Nanobody variants against a KEOPS complex subunit

The target is a KEOPS complex subunit from Methanobacteriaceae: MNIKATITFHYHDSKQAEVAHQSLLPDNIGFLESHQEHNSLVCKLIGSSLKTVLATADDLIFSEMMVEKILEI

The starting nanobody, numbered sequentially along its chain, is: EVQLVESGGGLVQPGGSLRLSCAASGFIFEGARMSWVRQAPGKGLEWVATITAFFYPIDYVDSVKGRFTISRDNAKKSLYLQMNSLRAEDTAVYYCAKHRPFSPRIDSRGQGTLVTVSS

The predicted pose of the binder on its target:
């Protein structure tokens, strides 16, 4: 089984999205891929089970919450 | 630097209980995916349980489901494993482990605590 999910964060401007992207750059190993599109950060999650994808999403959401604290938003 | 220090191991009879603790420092504990892994004498490392930061999942290897409970206390930077209905096959060194962000891979573990289940 192969599961894909996409989580997109929408920011107020491209500088916020850039800070988020840089803060969320993982080691380059293949459970999470991300790229910036204008004011948005698009995150693609891949896994062989739903539990794996949900665990990655948990990590991602925590990291994004830390970015919001840094950006004071 | 990441430090993980396990405690609470010991000798226990079959059917007994133990509670393992892991004191963590050197990283943002409350955001980390954490696991217990164990190594029985002469065997390889076996994953036991995982707990994530917020939502889901808590998960266990089938052989311990219903008997072991993983939990965390973010204020105390501590990870726990409550082990009930212990069996001889649960005899192992138990390690507290931290995952690499966004990955099921473990990037740090402690020195371990020995659990011996024997009559």
């Amino acid at each position: 089984m192969n599961i894909k999910a996409t989580i997109t964060f929408h920011y107020h401007d491209s500088k916020q999205a850039e800070v988020a992207h840089q803060s969320l750059l993982p080691d380059n190993i293949g459970f999470l891929e991300s790229h910036q599109e204008h004011n948005s950060l698009v995150c693609k999650l891949i896994g062989s089970s739903l539990k794996t994808v949900l665990a990655t999403a948990d990590d991602l959401i925590f990291s994004e919450m830390m970015v919001e604290k840094i950006l004071e938003i | 630097e990441v430090q993980l220090v396990e405690s609470g191991g010991g000798l226990v009879q079959p059917g007994g209980s133990l509670r393992l603790s892991c004191a963590a420092s050197g990283f943002i504990f409350e955001g980390a995916r954490m696991s217990w892994v164990r190594q029985a004498p002469g065997k390889g490392l076996e994953w036991v349980a995982t707990i994530t930061a917020f939502f889901y999942p808590i998960d266990y290897v089938d052989s311990v489901k219903g008997r072991f409970t993983i939990s965390r206390d973010n204020a105390k930077k501590s990870l726990y494993l409550q082990m009930n209905s212990l069996r001889a096959e649960d005899t192992a060194v138990y390690y507290c482990a931290k995952h690499r962000p966004f990955s099921p891979r473990i990037d740090s573990r402690g020195q371990g605590t020995l659990v011996t289940v024997s009559s």

Every structure and effect described here comes from a computer model of the interface, not from measurement.

In the binder's CDR2 loop, Phe55 rests against target Ile61, and Pro57 against target Leu54 and Ala55. What is the expected outcome of Phe55→Ile with Pro57→Asp? Probably no change in predicted binding, so the starting design remains the reference for comparison. Ile55 loses the Ile61 contact. Asp57 forms a salt bridge with target Lys51, but binder Asp59 loses its own, so one ion pair may simply replace another.

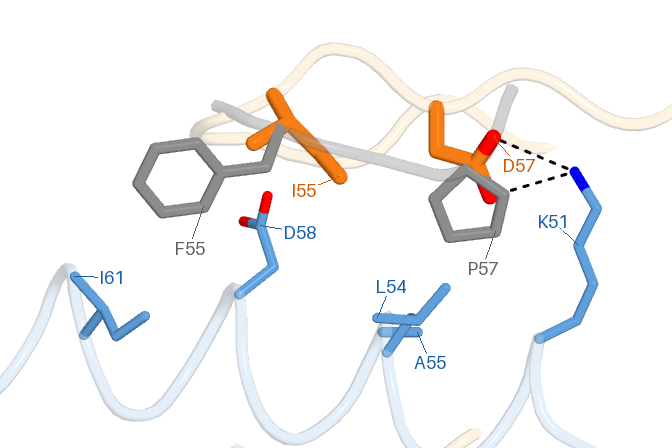
Phe55→Ile and Pro57→Asp near target Lys51 and Ile61, with old side chains gray, new ones orange and target residues blue. Only one of the repeated predictions is pictured each time, with dashes for its possible hydrogen bonds; only those that persist from model to model count as bonds in the text.

Would one expect weaker predicted binding from Pro57→Leu alone, at that same contact with target Leu54 and Ala55? No, better binding is predicted, and this mutant becomes the reference. Leu57 keeps only the target Leu54 contact, while binder Phe55 gains target Ala57 and binder Arg100 loses its salt bridge to target Asp27. These contacts do not clearly explain the gain.

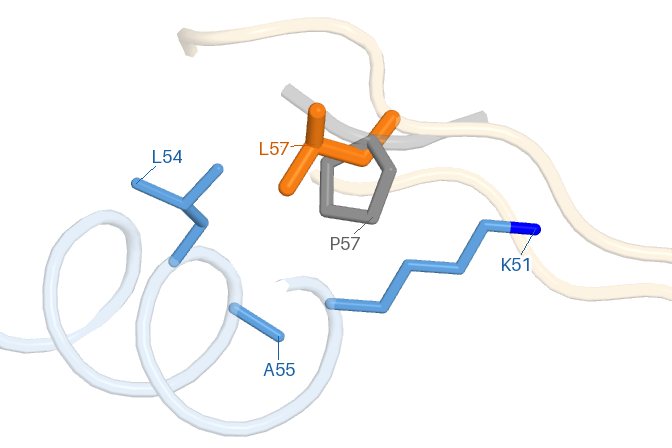
Pro57→Leu beside target Lys51, Leu54 and Ala55.

In CDR3, Arg100 now only grazes the target, while Phe102 nestles among target Leu24, Asp27, Leu32, Asp59 and Leu60. With Arg100→Ser and Phe102→His, is modelled binding tightened or loosened? Greatly loosened, the prediction says, with no reliable placement of the binder. A smaller, more polar ring may suit this leucine-lined pocket poorly, though either mutation could be responsible.

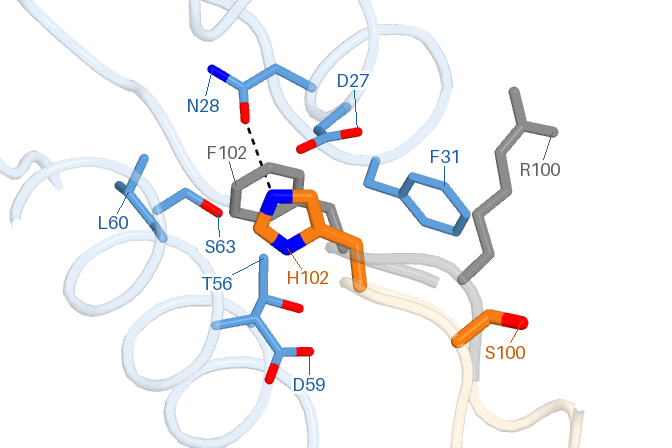
Arg100→Ser and Phe102→His with target Asp27, Asp59 and Leu60.

Ile28 in CDR1 touches target Phe62, and Tyr56 in CDR2 brushes target Asp58. Are Ile28→Leu and Tyr56→Leu expected to hurt binding? Yes, predicted binding weakens. Both leucines keep the old contacts, leaving the cause unclear.

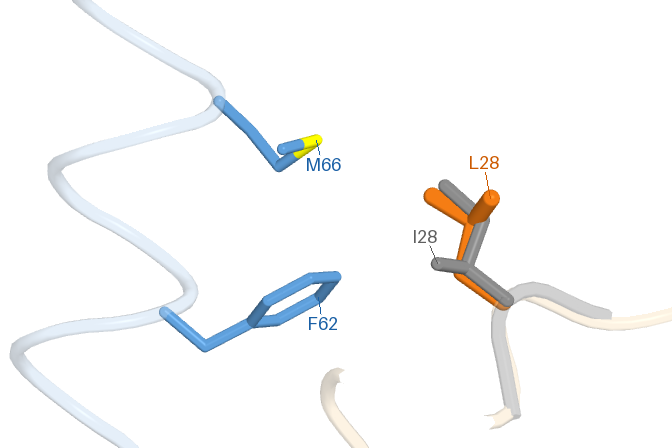
Ile28→Leu next to target Phe62 and Met66.

Arg33 in CDR1 lies against target Ala55 and pairs with target Asp59. What should we expect from Arg33→Phe, combined with Ile28→Met at the contact with target Phe62? Predicted binding is much diminished. No dependable bound structure emerges, plausibly because phenylalanine cannot replace the salt bridge, although the methionine may contribute.

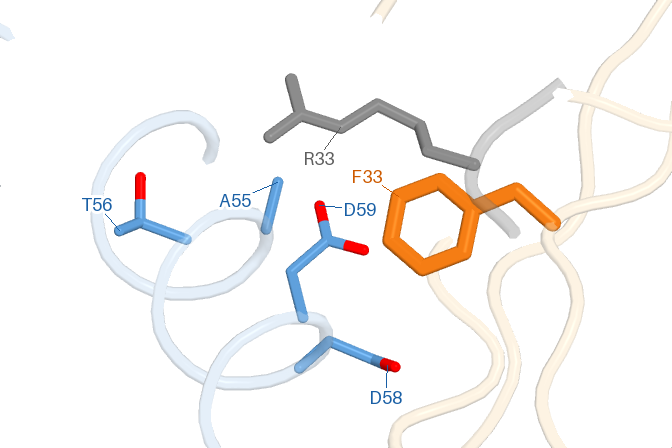
Arg33→Phe near target Ala55 and Asp59.

Binder Phe54 covers target Asp58, Ile61, Phe62 and Met65, while binder Phe102 occupies the leucine-lined pocket. Would a mutant with Phe54→Leu and Phe102→Tyr be expected to bind less well than the reference? No, far better binding is predicted, and both mutations carry forward. The new Leu54 retains Ile61, Met65 and a backbone hydrogen bond to Asp58. Tyr102 adds hydrogen bonds to target Ser63 and the backbone of target Leu24. Leucine may fit the helix more comfortably, and tyrosine may satisfy the pocket's polar groups, but their contributions cannot be separated.

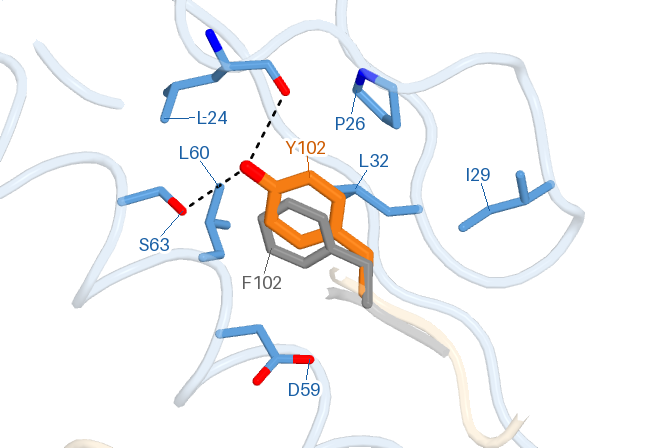
Phe102→Tyr among target Leu24, Leu32, Leu60 and Ser63.

Binder Leu54 now meets target Ile61 and Met65, and Pro104 in CDR3 leans on target Phe31. Do Leu54→Tyr and Pro104→Thr tighten or loosen predicted binding? They loosen it sharply in the model, which finds no convincing pose. A bulky, more polar ring on the helix or a less rigid CDR3 could be the cause.

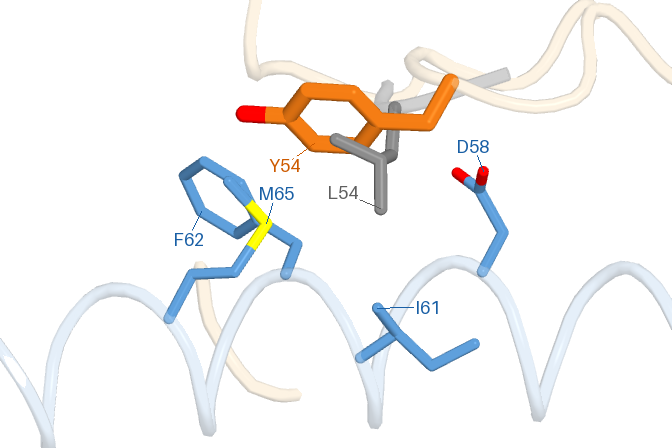
Leu54→Tyr against target Ile61, Phe62 and Met65.

Does Arg33→Glu, which reverses the binder charge paired with target Asp59, hurt modelled binding? Yes, it is predicted to. Glu33 puts a negative charge beside that aspartate and loses the contact with target Ala55. With attraction turned to repulsion, this single mutation suggests that the site prefers a positive partner.

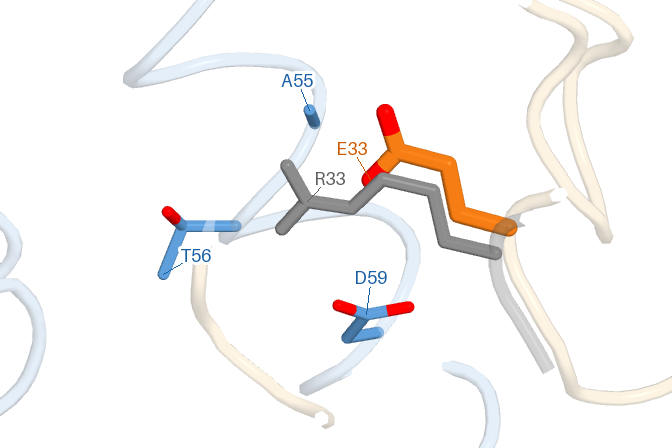
Arg33→Glu beside target Ala55, Thr56 and Asp59.

Binder Ala53 and Leu54 both hydrogen-bond to target Asp58 through their backbones. What is the expected effect of Ala53→Thr with Leu54→Ile? Diminished binding is predicted. Thr53 adds another bond to Asp58, and Ile54 touches target Phe62 but no longer reaches Met65. Both new side chains branch close to the backbone, which may fit this loop poorly.

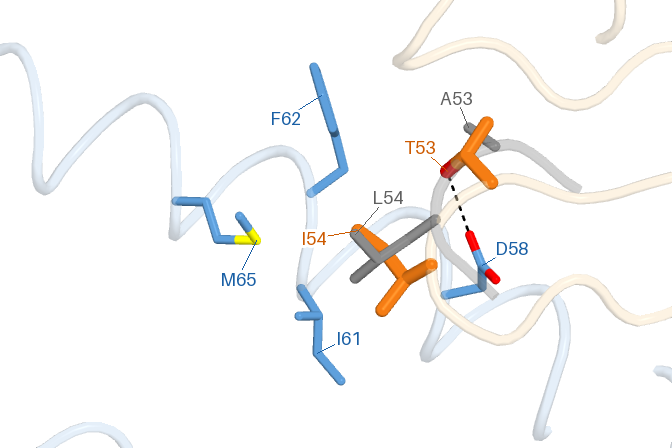
Ala53→Thr and Leu54→Ile with target Asp58, Phe62 and Met65.

Glu30 in CDR1 skims target Phe62, while binder Tyr102 hydrogen-bonds to target Leu24 and Ser63. Would weaker binding be expected from Glu30→Ile with Tyr102→Phe? No, comparable binding is predicted, and the reference stays. Phe102 remains in the pocket without those two bonds, and Ile30 settles against Phe62. Either the hydroxyl matters little or the added packing offsets its loss.

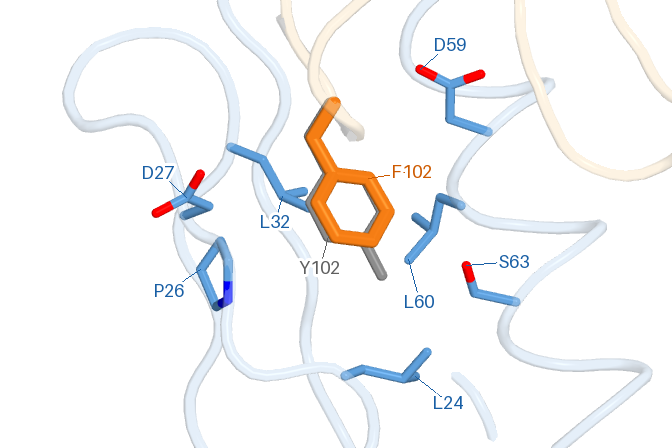
Tyr102→Phe among target Leu24, Leu32, Leu60 and Ser63.

Binder Phe55 contacts target Asp58 and Ile61, whereas Arg105 in CDR3 has no lasting target contact. With Phe55→Arg and Arg105→Glu, is computed binding tightened or loosened? Tightened, by the look of the prediction, making this the new reference. Arg55 keeps only the backbone bond to Asp58, and Glu105 stays off the target. Nearby, binder Ala53, Leu54 and Tyr56 gain contacts with target Phe62, Asp58 and Leu54, respectively. CDR2 may therefore sit more snugly, though neither mutation can take sole credit.

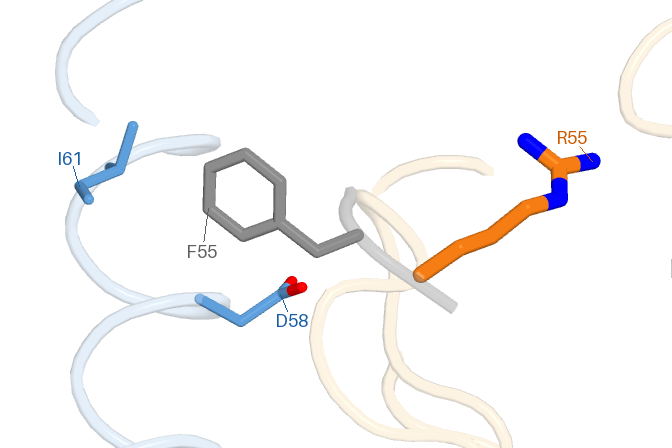
Phe55→Arg near target Asp58 and Ile61.

Binder Ala53 now touches target Phe62, and Ser103 in CDR3 lightly contacts target Phe31 and Asp59. Do Ala53→Asn and Ser103→Tyr hurt modelled binding? Yes, the predicted loss is large. Asn53 gains a hydrogen bond to target Asp59 and Tyr103 meets target Ile29 and Phe31, but binder Pro104 loses Phe31 and binder Tyr56 loses target Leu54. The larger side chains may crowd out existing contacts.

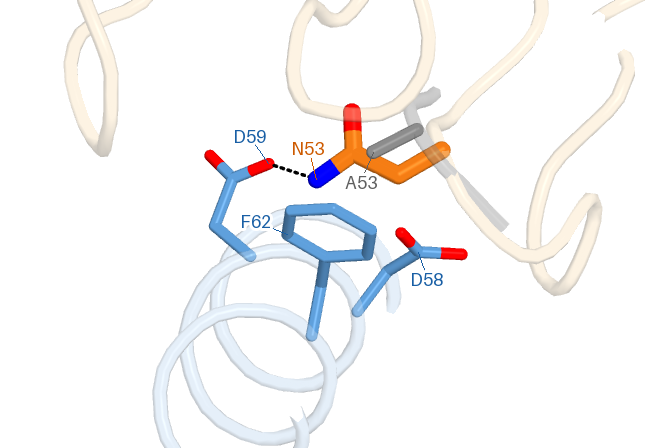
Ala53→Asn beside target Asp58, Asp59 and Phe62.

In this reference, binder Arg100 pairs with target Asp27 and Tyr102 fills the target's pocket. What outcome is expected for Arg100→His with Tyr102→Glu? Far weaker binding is predicted, and the model cannot place the binder with confidence. Histidine is mostly uncharged, and glutamate would bring a negative charge among leucines and next to target Asp59, so both could contribute.

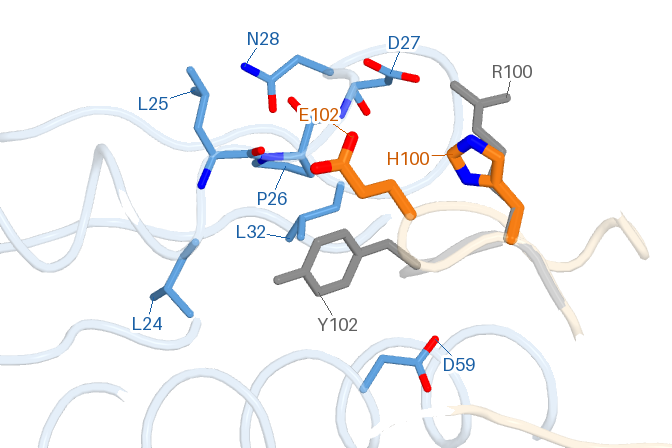
Arg100→His and Tyr102→Glu laid onto the reference pose, near target Leu24, Asp27 and Asp59.

Binder Glu30 now rests on target Phe62, while Ile58 in CDR2 makes no consistent target contact. Would a mutant with Glu30→Ile and Ile58→Thr be expected to bind less well? Yes, weaker binding is predicted. Ile30 still touches Phe62 and Thr58 remains off the target, so the contacts offer no explanation.

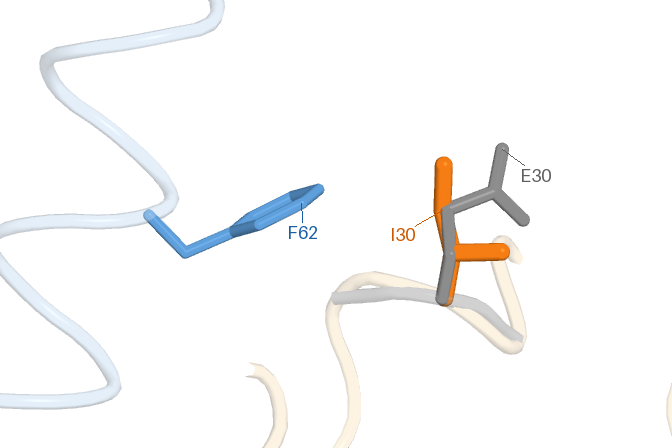
Glu30→Ile next to target Phe62.

Binder Ser103 only just reaches target Phe31 and Asp59. Does Ser103→Gly tighten or loosen predicted binding? Seemingly neither, so serine stays. Backbone hydrogen bonds appear from Gly103 to target Thr56 and from binder Tyr102 to target Asn28, while binder Tyr56 loses target Leu54. That loss, or glycine's flexibility, may cancel the gains.

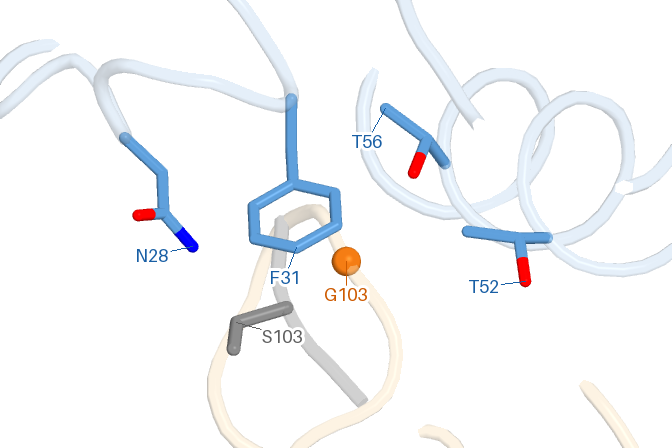
Ser103→Gly with target Asn28, Phe31 and Thr56.

Binder Arg33 and Arg100 form salt bridges with target Asp59 and Asp27, respectively. Are Arg33→Asn and Arg100→Gln predicted to hurt binding? Yes, modelled binding falls steeply. The binder shifts, with Asn33 hydrogen-bonding to target Asp59 and the Ala55 backbone, and Gln100 hardly reaching the target. Neutral amides appear to be poor substitutes for this pair of charges.

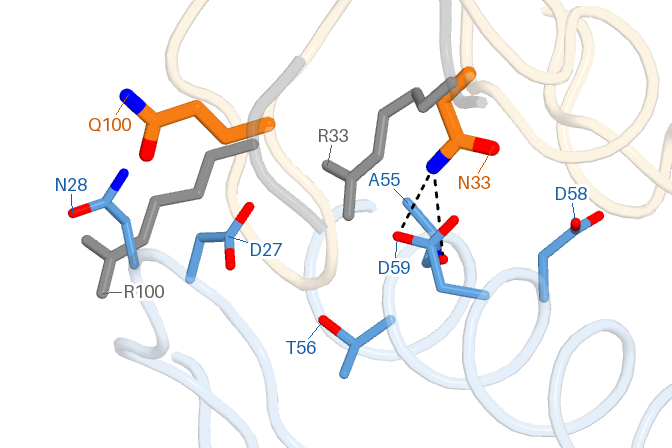
Arg33→Asn and Arg100→Gln near target Asp27, Ala55 and Asp59.

Binder Leu54 spans target Asp58, Ile61, Phe62 and Met65, and binder Arg55 holds Asp58 through its backbone. What is the expected result of Leu54→Ile with Arg55→Asn? Predicted binding is reduced. Asn55 adds a hydrogen bond to Asp58, but Ile54 again misses Met65, and binder Glu30 and Ala53 lose Phe62. The lost packing may outweigh the extra bond.

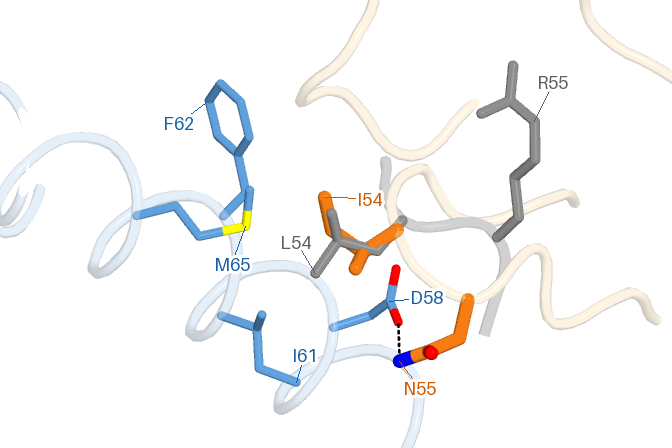
Leu54→Ile and Arg55→Asn against target Asp58, Phe62 and Met65.

Gly31 in CDR1 grazes target Phe62, close to the bridge between binder Arg33 and target Asp59. Would weaker binding be expected from Gly31→Pro with Arg33→Ser? Yes, much weaker binding is predicted, with no trustworthy pose. Serine cannot form the salt bridge, and proline may also distort the loop.

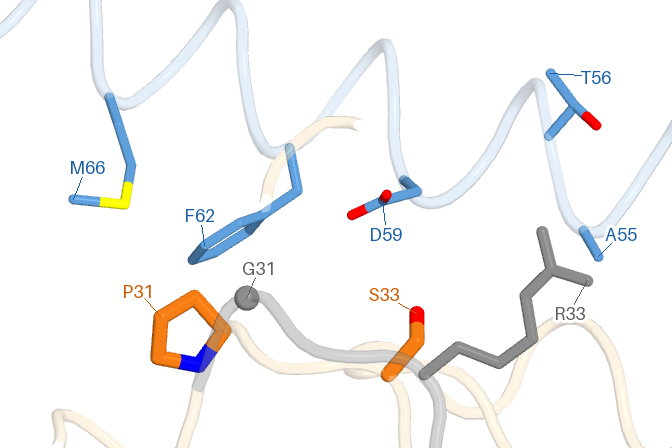
Gly31→Pro and Arg33→Ser near target Ala55, Asp59 and Phe62.

The best design overall carries Phe54→Leu, Phe55→Arg, Pro57→Leu, Phe102→Tyr and Arg105→Glu. It has a confidently modelled interface and is predicted to bind far better than the starting nanobody.

Its sequence is: EVQLVESGGGLVQPGGSLRLSCAASGFIFEGARMSWVRQAPGKGLEWVATITALRYLIDYVDSVKGRFTISRDNAKKSLYLQMNSLRAEDTAVYYCAKHRPYSPEIDSRGQGTLVTVSS

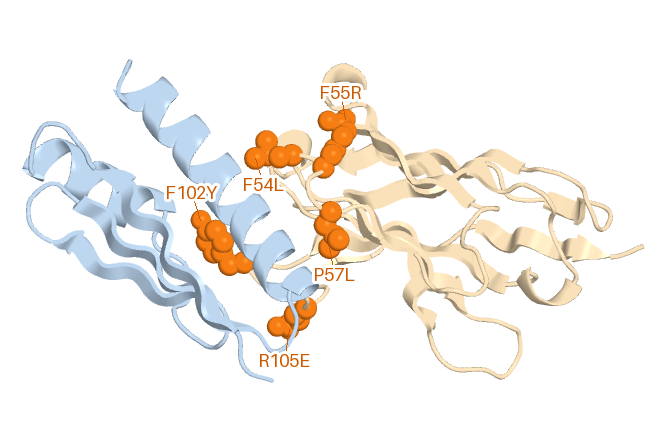
The final complex, with the target pale blue, the binder pale orange and side chains that differ from the start as orange spheres.

The predictions favor a binder that grips both the acidic and the hydrophobic residues along the target's helix. In CDR2, Thr52 and the backbone of residues 53 to 56 hydrogen-bond to target Asp58. The preferred loop has a small alanine at 53, a leucine at 54 reaching target Ile61, Phe62 and Met65, and leucine rather than proline at 57. Position 55 need not be aromatic.

Complementary charges surround this core. The clearest case is arginine at binder position 33, facing target Asp59. Binder Asp59 pairs with target Lys51, and binder Arg100 with target Asp27, although Arg100 is never mutated alone and one mutant improves while losing that bridge. In CDR3, the predictions favor tyrosine or phenylalanine at 102 against target Leu32 and Leu60, with Pro104 resting on target Phe31.

They argue against removing or reversing the charge at binder position 33. More tentatively, because the evidence comes from paired mutations, they disfavor histidine or glutamate at 102, isoleucine or tyrosine at 54, and extra bulk at 53 and 103, even where a new hydrogen bond comes with it.